Designing a minibinder for a PilZ domain-containing protein

A leucine on a beta strand of the target, a PilZ domain-containing protein from unclassified Roseateles, meets both helices of the starting binder. Nothing here is measured in a lab: every structure and every effect comes from computational prediction.

Target: MSTEKDDRRSGSRQVLRTKAQLLFQEGLLLEARTLNLSISGMAIVADGPVAPGTTFALRCFLPVAGSKVELVTQARVVHSIFSNAEGGFAIGIVFVKPSVEVLSLISRALGASR

Starting binder: NKKKIIKAMYKILMKVLEALSRPSDGEARRALEELANAMFRLLARLAREEQEEEEEEEEEEEEEQ

Computed backbone of the complex, before any changes:
């Protein structure tokens, strides 16, 4: 029932459903879709398994001000488990050394209003 | 050969992304961002093509057996 008029806690995890690509050291490309976004990482569903600890290049599109903005950044797998409900491998990832611009883009996509 | 090119370009992409993690001038940073995006798209295309070529070779070997 309570109303939040001033959301200074923005940056928490929010639903995000967009396409993503994961590109790995050996040149493996996995197609994926996102489930949610936070300032520190994402939950995604990919077509194949990835070992926790693996670093990769992530590409996805974030909704910002009514447009889709391309994001390319380094990321790392935290966990991976097959999900029958999602029809693929549910993967938790964290962003690795994201630039100030990447963090700004993510914050805007999360709807952090000021 | 395509696999070696992909591996080399991947290493460069990761170096560009690491460079973006550091403070830099706005115009140079924008150029590096555009480069990283373009490199990712090219690498993704090459990787997909390589994966399809390997699948075709495996099917041909099975038929020859």
């Amino acid at each position: 029932m309570s109303t939040e008029k001033d959301d200074r806690r923005s940056g928490s995890r929010q639903v995000l459903r967009t396409k993503a690509q994961l590109l790995f050291q050996e040149g493996l490309l996995l197609e994926a879709r996102t489930l949610n976004l936070s300032i520190s990482g994402m939950a995604i569903v990919a077509d194949g398994p990835v070992a926790p600890g693996t670093t990769f290049a992530l590409r996805c599109f974030l909704p910002v001000a009514g447009s889709k903005v391309e994001l390319v950044t380094q990321a790392r797998v935290v966990h991976s488990i097959f999900s029958n409900a999602e029809g693929g491998f549910a993967i938790g990832i964290v962003f690795v050394k994201p630039s100030v611009e990447v963090l700004s883009l993510i914050s805007r996509a999360l709807g952090a209003s000021r | 050969n395509k696999k070696k090119i992909i591996k080399a370009m991947y290493k460069i992409l990761m170096k560009v992304l690491e460079a973006l993690s550091r403070p830099s001038d706005g115009e140079a940073r924008r150029a590096l961002e555009e480069l990283a995006n373009a490199m990712f798209r090219l690498l993704a295309r090459l990787a997909r093509e390589e994966q399809e070529e390997e699948e075709e070779e495996e099917e041909e070997e099975e038929e020859e057996q």

Each mutant is compared with the template, the best design so far. All substitutions are in the binder.

1. What does L13D/M14R/L20F/R48Y do? In helix 1, Leu13 and Leu20 graze the target and Met14 rests on target Gln74; in helix 2, Arg48 pairs with target Glu31. Predicted affinity falls sharply, and no reliable pose emerges. A charge facing the nonpolar strands and a missing salt bridge are both plausible causes.

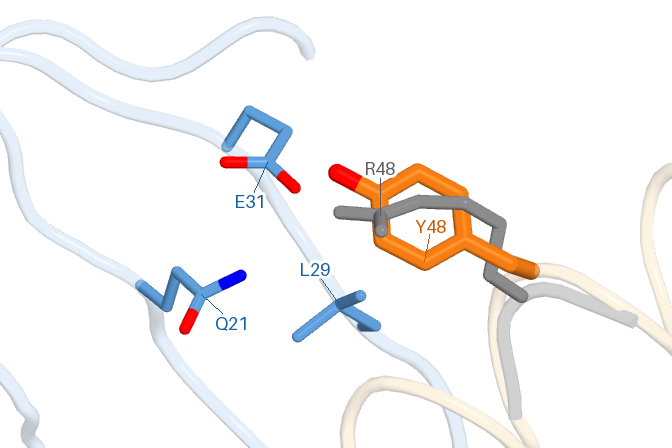
R48Y, overlaid on the template's pose, near target Gln21, Leu29 and Glu31, with the old side chain gray, the new orange and target residues blue. Only one of the repeated predictions is pictured each time, with dashes for its possible hydrogen bonds; the text counts only contacts that most of the models share.

2. How does Y10W/E33I/F40P fare? Tyr10 lies along target Leu23, Phe24 and Gln25, Glu33 sits near the like-charged target Glu101, and Phe40 covers a patch including target Leu23, Ala57, Arg59 and Val72. The modelled interface deteriorates. Trp10 adds backbone hydrogen bonds and Ile33 packs on Glu101, but Pro40 reaches only Val72. Proline probably uncovers the patch and strains helix 2.

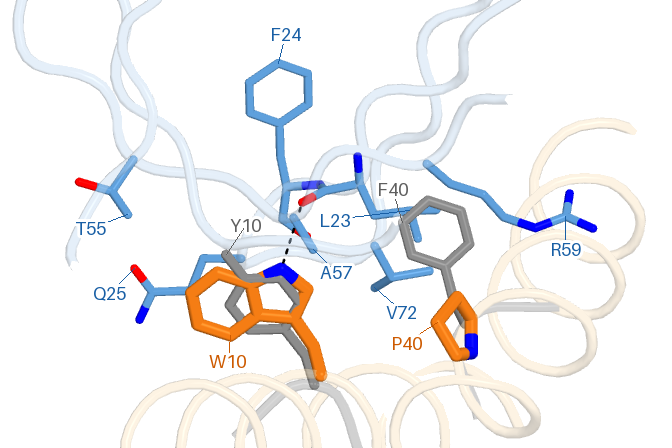
Y10W and F40P beside target Leu23, Phe24, Gln25, Ala57, Arg59 and Val72.

3. What follows from Y10T/L43A/A44D/R48E? Tyr10 and Leu43 share target Leu23, while Ala44 and Arg48 share target Leu29. This mutant is predicted to diminish binding greatly. Thr10 misses target Phe24, Ala43 scarcely reaches Leu23, and Glu48 makes no lasting contact. Asp44 hydrogen-bonds to target Gln21 but nears target Glu31, so repulsion may compound the thinner packing.

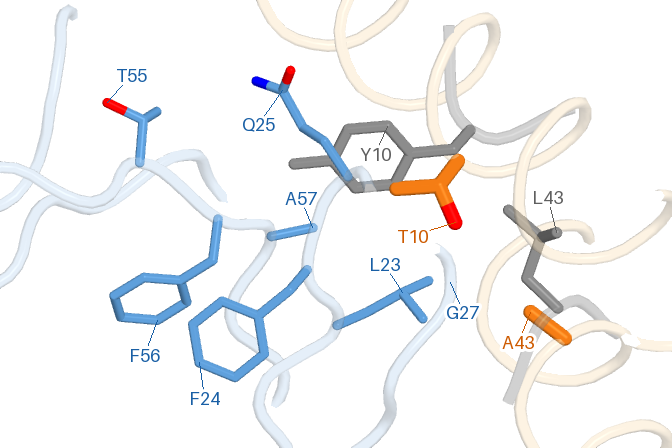
Y10T and L43A beside target Leu23, Phe24 and Gln25.

4. What about Y10F/E18D/E33Y/N37L? Tyr10 lines the target's Leu23 strand, Glu18 brushes target Lys97, Glu33 faces target Glu101, and Asn37 lies on target Glu70 and Val72. The modelled interface improves, and this mutant becomes the template. Phe10 keeps the tyrosine's packing, Asp18 forms a salt bridge with Lys97, Tyr33 removes a like-charge pairing, and Leu37 also reaches target Leu71. Better charge matching and nonpolar packing may both contribute.

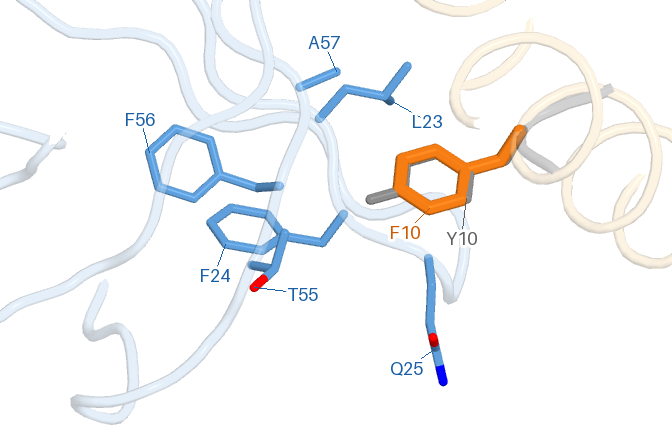
Y10F beside target Leu23, Phe24 and Gln25.

5. Does K7N/Y33I/R41Y/A47Y shift the prediction? Lys7 and Arg41 form salt bridges with target Glu26 and Glu70 respectively, while Tyr33 and Ala47 touch the target only lightly. Predicted affinity holds steady, so the template stays. Asn7 hydrogen-bonds to the Glu26 backbone, Ile33 meets target Glu101, and Tyr41 has no stable partner. Tyr47 spreads over target Leu23 and Gly27 to Leu29, perhaps offsetting the lost bridges.

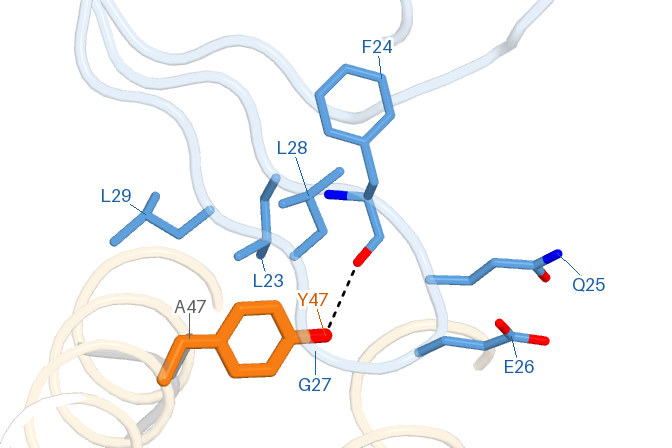
A47Y beside target Leu23, Phe24, Gly27, Leu28 and Leu29.

6. Where does K7M/L43T/E61I lead? Lys7 pairs with target Glu26, Leu43 sits against target Leu23, and Glu61 lies off the interface. The mutant is predicted to boost binding and takes over as the template. Met7 and Thr43 pack on the same partners, Ile61 stays clear, and binder Ile6 now meets target Gly27. These modest changes leave the gain largely unexplained.

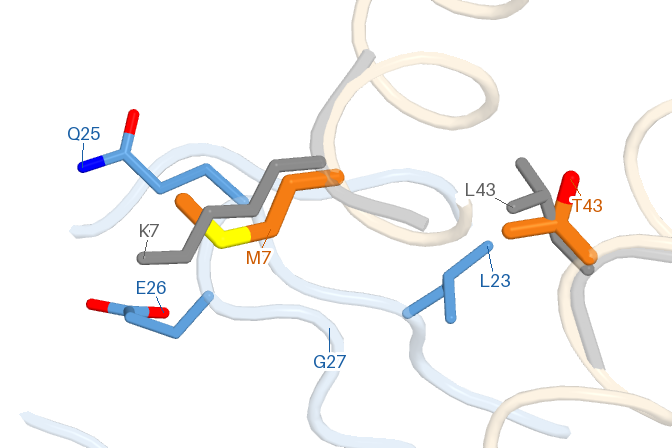
K7M and L43T beside target Leu23, Gln25, Glu26 and Gly27.

7. What happens with L13T/L17V/T43D? Leu13 skims target Leu23, Ala57 and Val72, Leu17 covers target Val72 to Gln74, and Thr43 contacts Leu23. The modelled interface deteriorates severely, leaving no dependable pose. Shorter, beta-branched residues may weaken helix 1 and its reach, while aspartate is a poor partner for leucine.

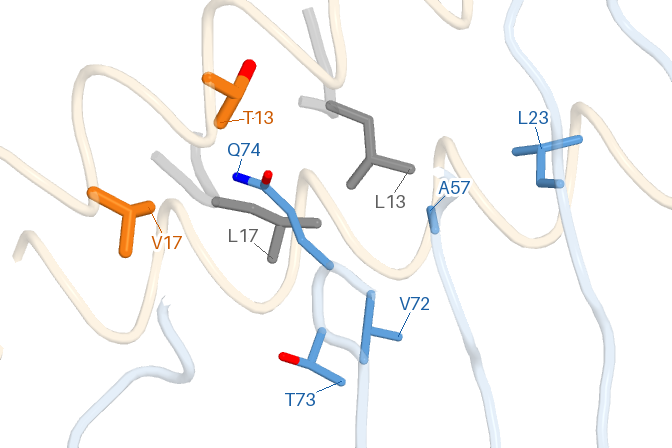
L17V and L13T, overlaid on the template's pose, near target Leu23, Ala57, Val72, Thr73 and Gln74.

8. How does R29H/L37M/A47N compare? Arg29 pairs with target Glu101, Leu37 spans target Glu70 to Val72, and Ala47 lies just within reach of target Gly27. Predicted affinity falls steeply. His29 only grazes Glu101, Met37 misses target Leu71, and Asn47 hydrogen-bonds to the Gly27 backbone. Binder Gln51 also loses its hydrogen bond to target Leu29. The broken salt bridge is one likely contributor.

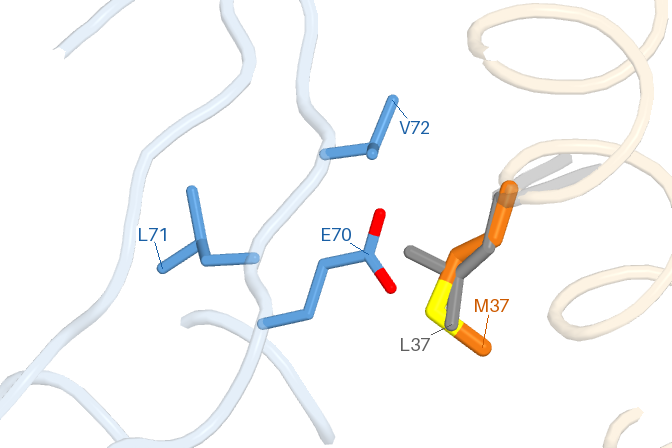
L37M beside target Glu70, Leu71 and Val72.

9. What is the effect of K3H/D18S/L37A/F40M? Lys3 brushes target Glu26, Asp18 pairs with target Lys97, and Leu37 and Phe40 both cover target Val72. The combination is predicted to diminish binding. His3 changes little, Ser18 trades the salt bridge for a hydrogen bond to target Gln74, Ala37 hardly reaches the strand, and Met40 misses target Leu58. Sparser packing at the centre probably adds to the cost.

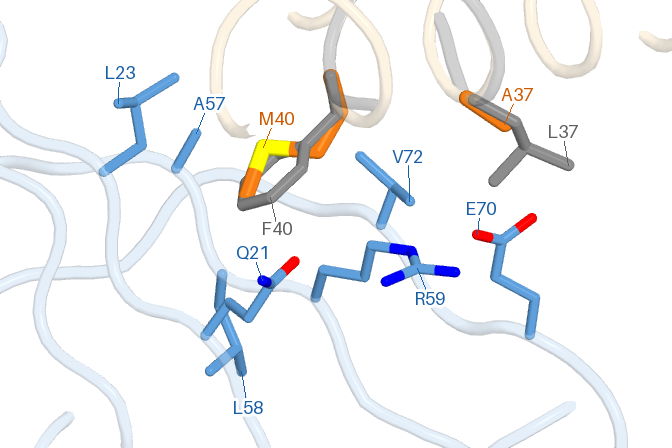
F40M and L37A beside target Leu23, Ala57, Leu58, Arg59, Glu70 and Val72.

10. What comes of L20Y/L37N/R41F/A44V? Leu20 grazes target Ser99 and Glu101, Leu37 and Arg41 share target Glu70, and Ala44 meets target Leu29. The modelled interface deteriorates markedly. Tyr20 packs more fully and Val44 keeps Leu29, but Asn37 makes only faint contact and Phe41 nothing steady. Binder Tyr33, which in the template hydrogen-bonds to the target's Val72 backbone and packs on Glu101 and Val102, loses those contacts, suggesting that helix 2 sits differently.

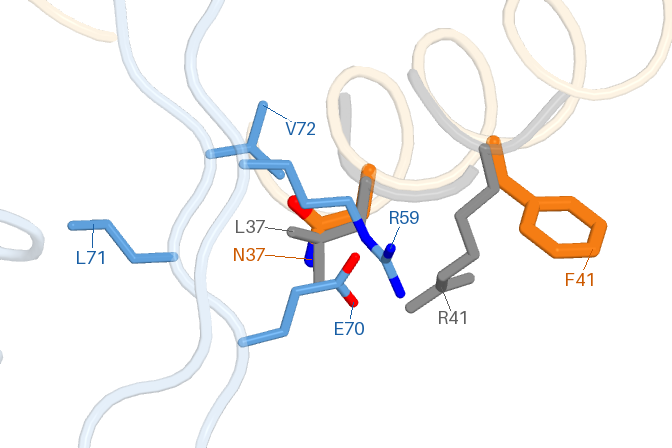
L37N and R41F beside target Arg59, Glu70, Leu71 and Val72.

11. How does the model respond to L13H/L37I/A44L? Leu13 borders target Leu23 and Ala57, Leu37 lies along target Glu70 to Val72, and Ala44 rests on target Leu29. Predicted affinity falls a long way. His13 remains peripheral, Ile37 misses target Leu71, and Leu44 adds target Gln21, while binder Leu17 slips off Val72. Extra bulk at position 44 may displace the helices.

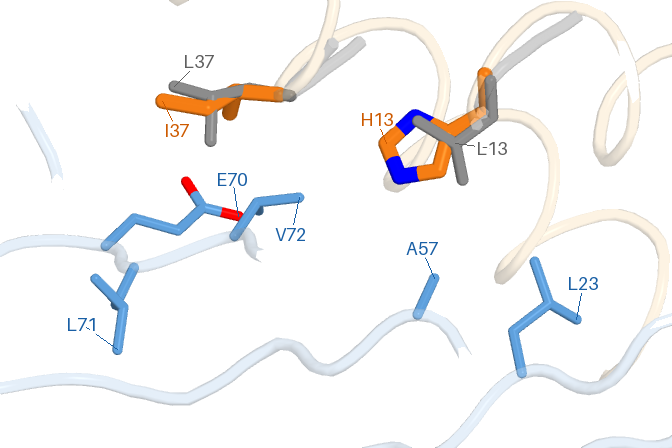
L37I and L13H beside target Leu23, Ala57, Glu70, Leu71 and Val72.

12. Does M7L/L20H/R29L make a difference? Met7 leans on target Glu26, Leu20 skims target Ser99, and Arg29 pairs with target Glu101. The mutant is predicted to diminish binding drastically, and no pose can be trusted. Leucine cannot supply the charge that pairs with Glu101, a possible cause, though the other substitutions may share responsibility.

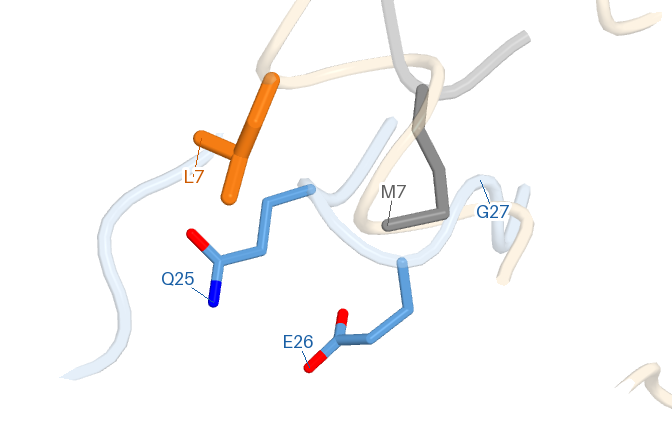
M7L, overlaid on the template's pose, near target Gln25, Glu26 and Gly27.

13. What does Y33I/R48K/Q51V bring? Tyr33 and Gln51 hydrogen-bond to the target backbone at Val72 and Leu29 respectively, and Arg48 pairs with target Glu31. The modelled interface is about as good as before, and the template is kept. Ile33 packs on target Glu101, Val51 loses contact, and Lys48 preserves both the salt bridge and the packing on Leu29. Neither hydrogen bond appears essential.

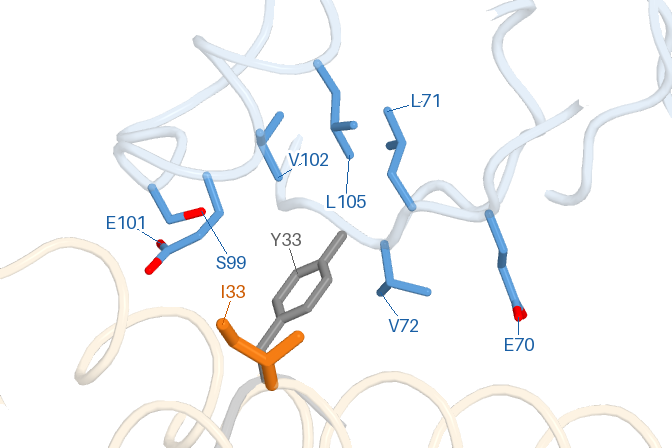
Y33I beside target Val72, Glu101 and Val102.

14. What results from Y33P/F40W/R41L? Tyr33 contacts target Val72, Glu101 and Val102, Phe40 fills the central patch, and Arg41 pairs with target Glu70 near the like-charged target Arg59. Predicted affinity falls heavily. Pro33 loses touch, Leu41 packs on Arg59, and Trp40 reaches target Leu29 and hydrogen-bonds to the target's Ala57 backbone. Binder Ile6 and Met7 lose their packing, so a proline kink or the larger ring may be shifting the binder.

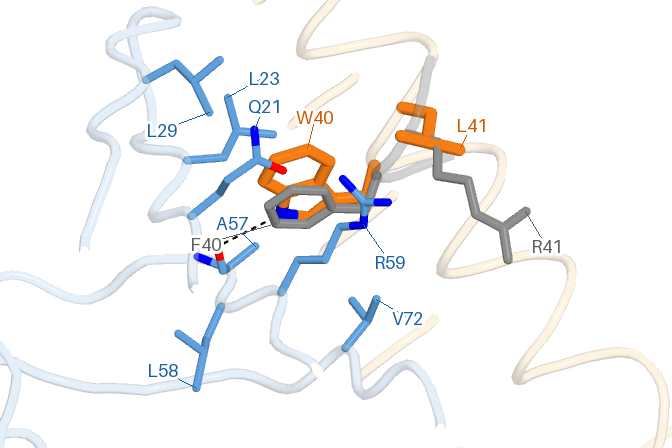
F40W and R41L beside target Leu23, Leu29, Ala57, Arg59 and Val72.

15. How does M7L/D18T/Y33F/F40Q turn out? Met7 touches target Glu26, Asp18 pairs with target Lys97, Tyr33 bonds to the target's Val72 backbone, and Phe40 spans the strands. The modelled interface deteriorates greatly and has no credible pose. A polar glutamine on the central patch and the lost salt bridge are likelier causes than the missing hydroxyl, since mutants with Ile33 hold level without it.

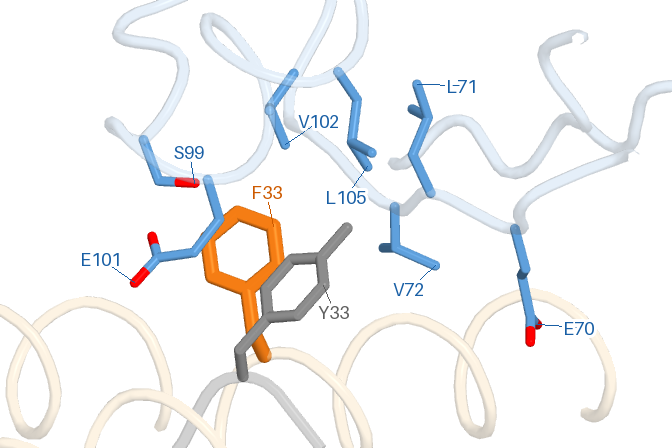
Y33F, overlaid on the template's pose, near target Val72, Glu101 and Val102.

16. What changes with L20A/L37Y/R48N? Leu20 brushes target Ser99 and Glu101, Leu37 covers target Glu70 to Val72, and Arg48 engages target Leu29 and Glu31. These substitutions are predicted to diminish binding. Ala20 only grazes Ser99, while Tyr37 keeps the leucine's contacts and adds a hydrogen bond to the Glu70 backbone. Asn48 forms no salt bridge and scarcely meets Leu29, which may account for the decline.

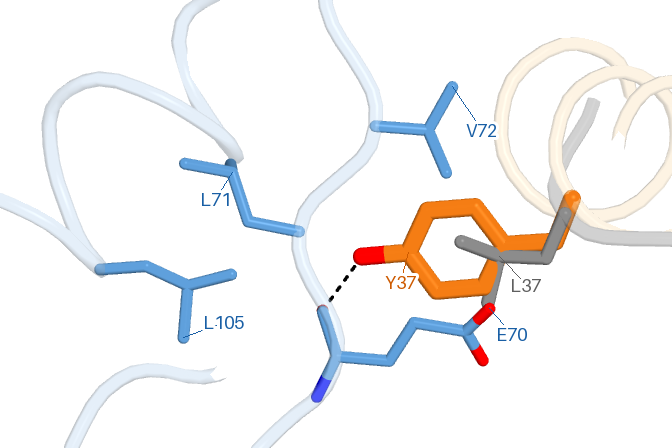
L37Y beside target Glu70, Leu71, Val72 and Leu105.

17. What does L17N/D18F/R29P do? Leu17 lies across target Val72 to Gln74, while Asp18 and Arg29 pair with target Lys97 and Glu101 respectively. Predicted affinity falls sharply, with no convincing pose. Losing nonpolar packing along with both charge pairs probably leaves this end poorly anchored, and proline may disturb helix 2.

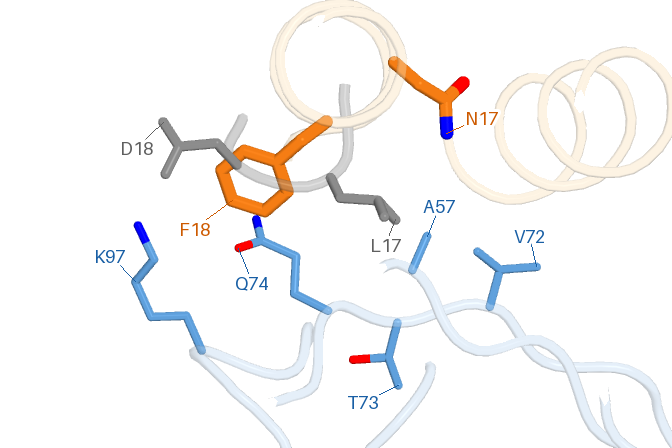
D18F and L17N, overlaid on the template's pose, near target Val72, Thr73, Gln74 and Lys97.

The best design overall is mutant 6, which carries K7M/Y10F/E18D/E33Y/N37L/L43T/E61I and has a confidently predicted interface.

Final binder: NKKKIIMAMFKILMKVLDALSRPSDGEARRALYELALAMFRLTARLAREEQEEEEEEEEEIEEEQ

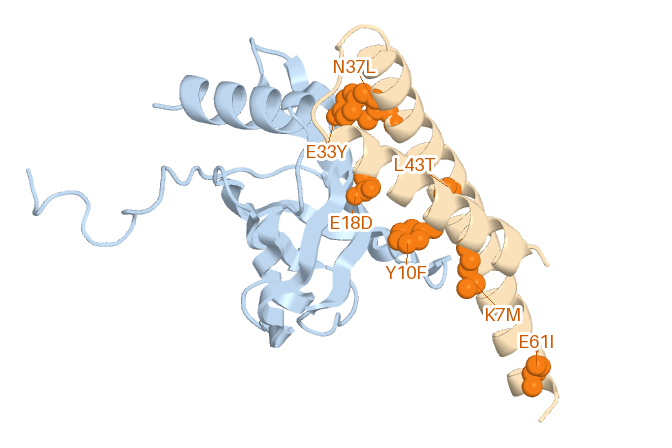
The final complex, with the target pale blue, the binder pale orange and side chains that differ from the start as orange spheres.

Because substitutions always come in groups, what the predictions favor at any one position is an inference. They point to a nonpolar core on the target's strands: binder Phe40 over the patch between target Leu23 and Val72, Phe10 along target Leu23 to Gln25, and Leu17 and Leu37 flanking Val72. They favor keeping leucine at binder positions 13 and 20, and a small alanine at 44 against target Leu29.

Around the rim, the predictions favor complementary charges: binder Asp18 for target Lys97, binder Arg29 for target Glu101, and arginine or lysine at binder position 48 for target Glu31. Binder position 33 accepts tyrosine or isoleucine, and the salt bridges from positions 7 and 41 appear replaceable. The predictions argue against helix prolines, acidic residues facing target Leu23 or Glu31, added bulk at position 44, and small or polar replacements in the core.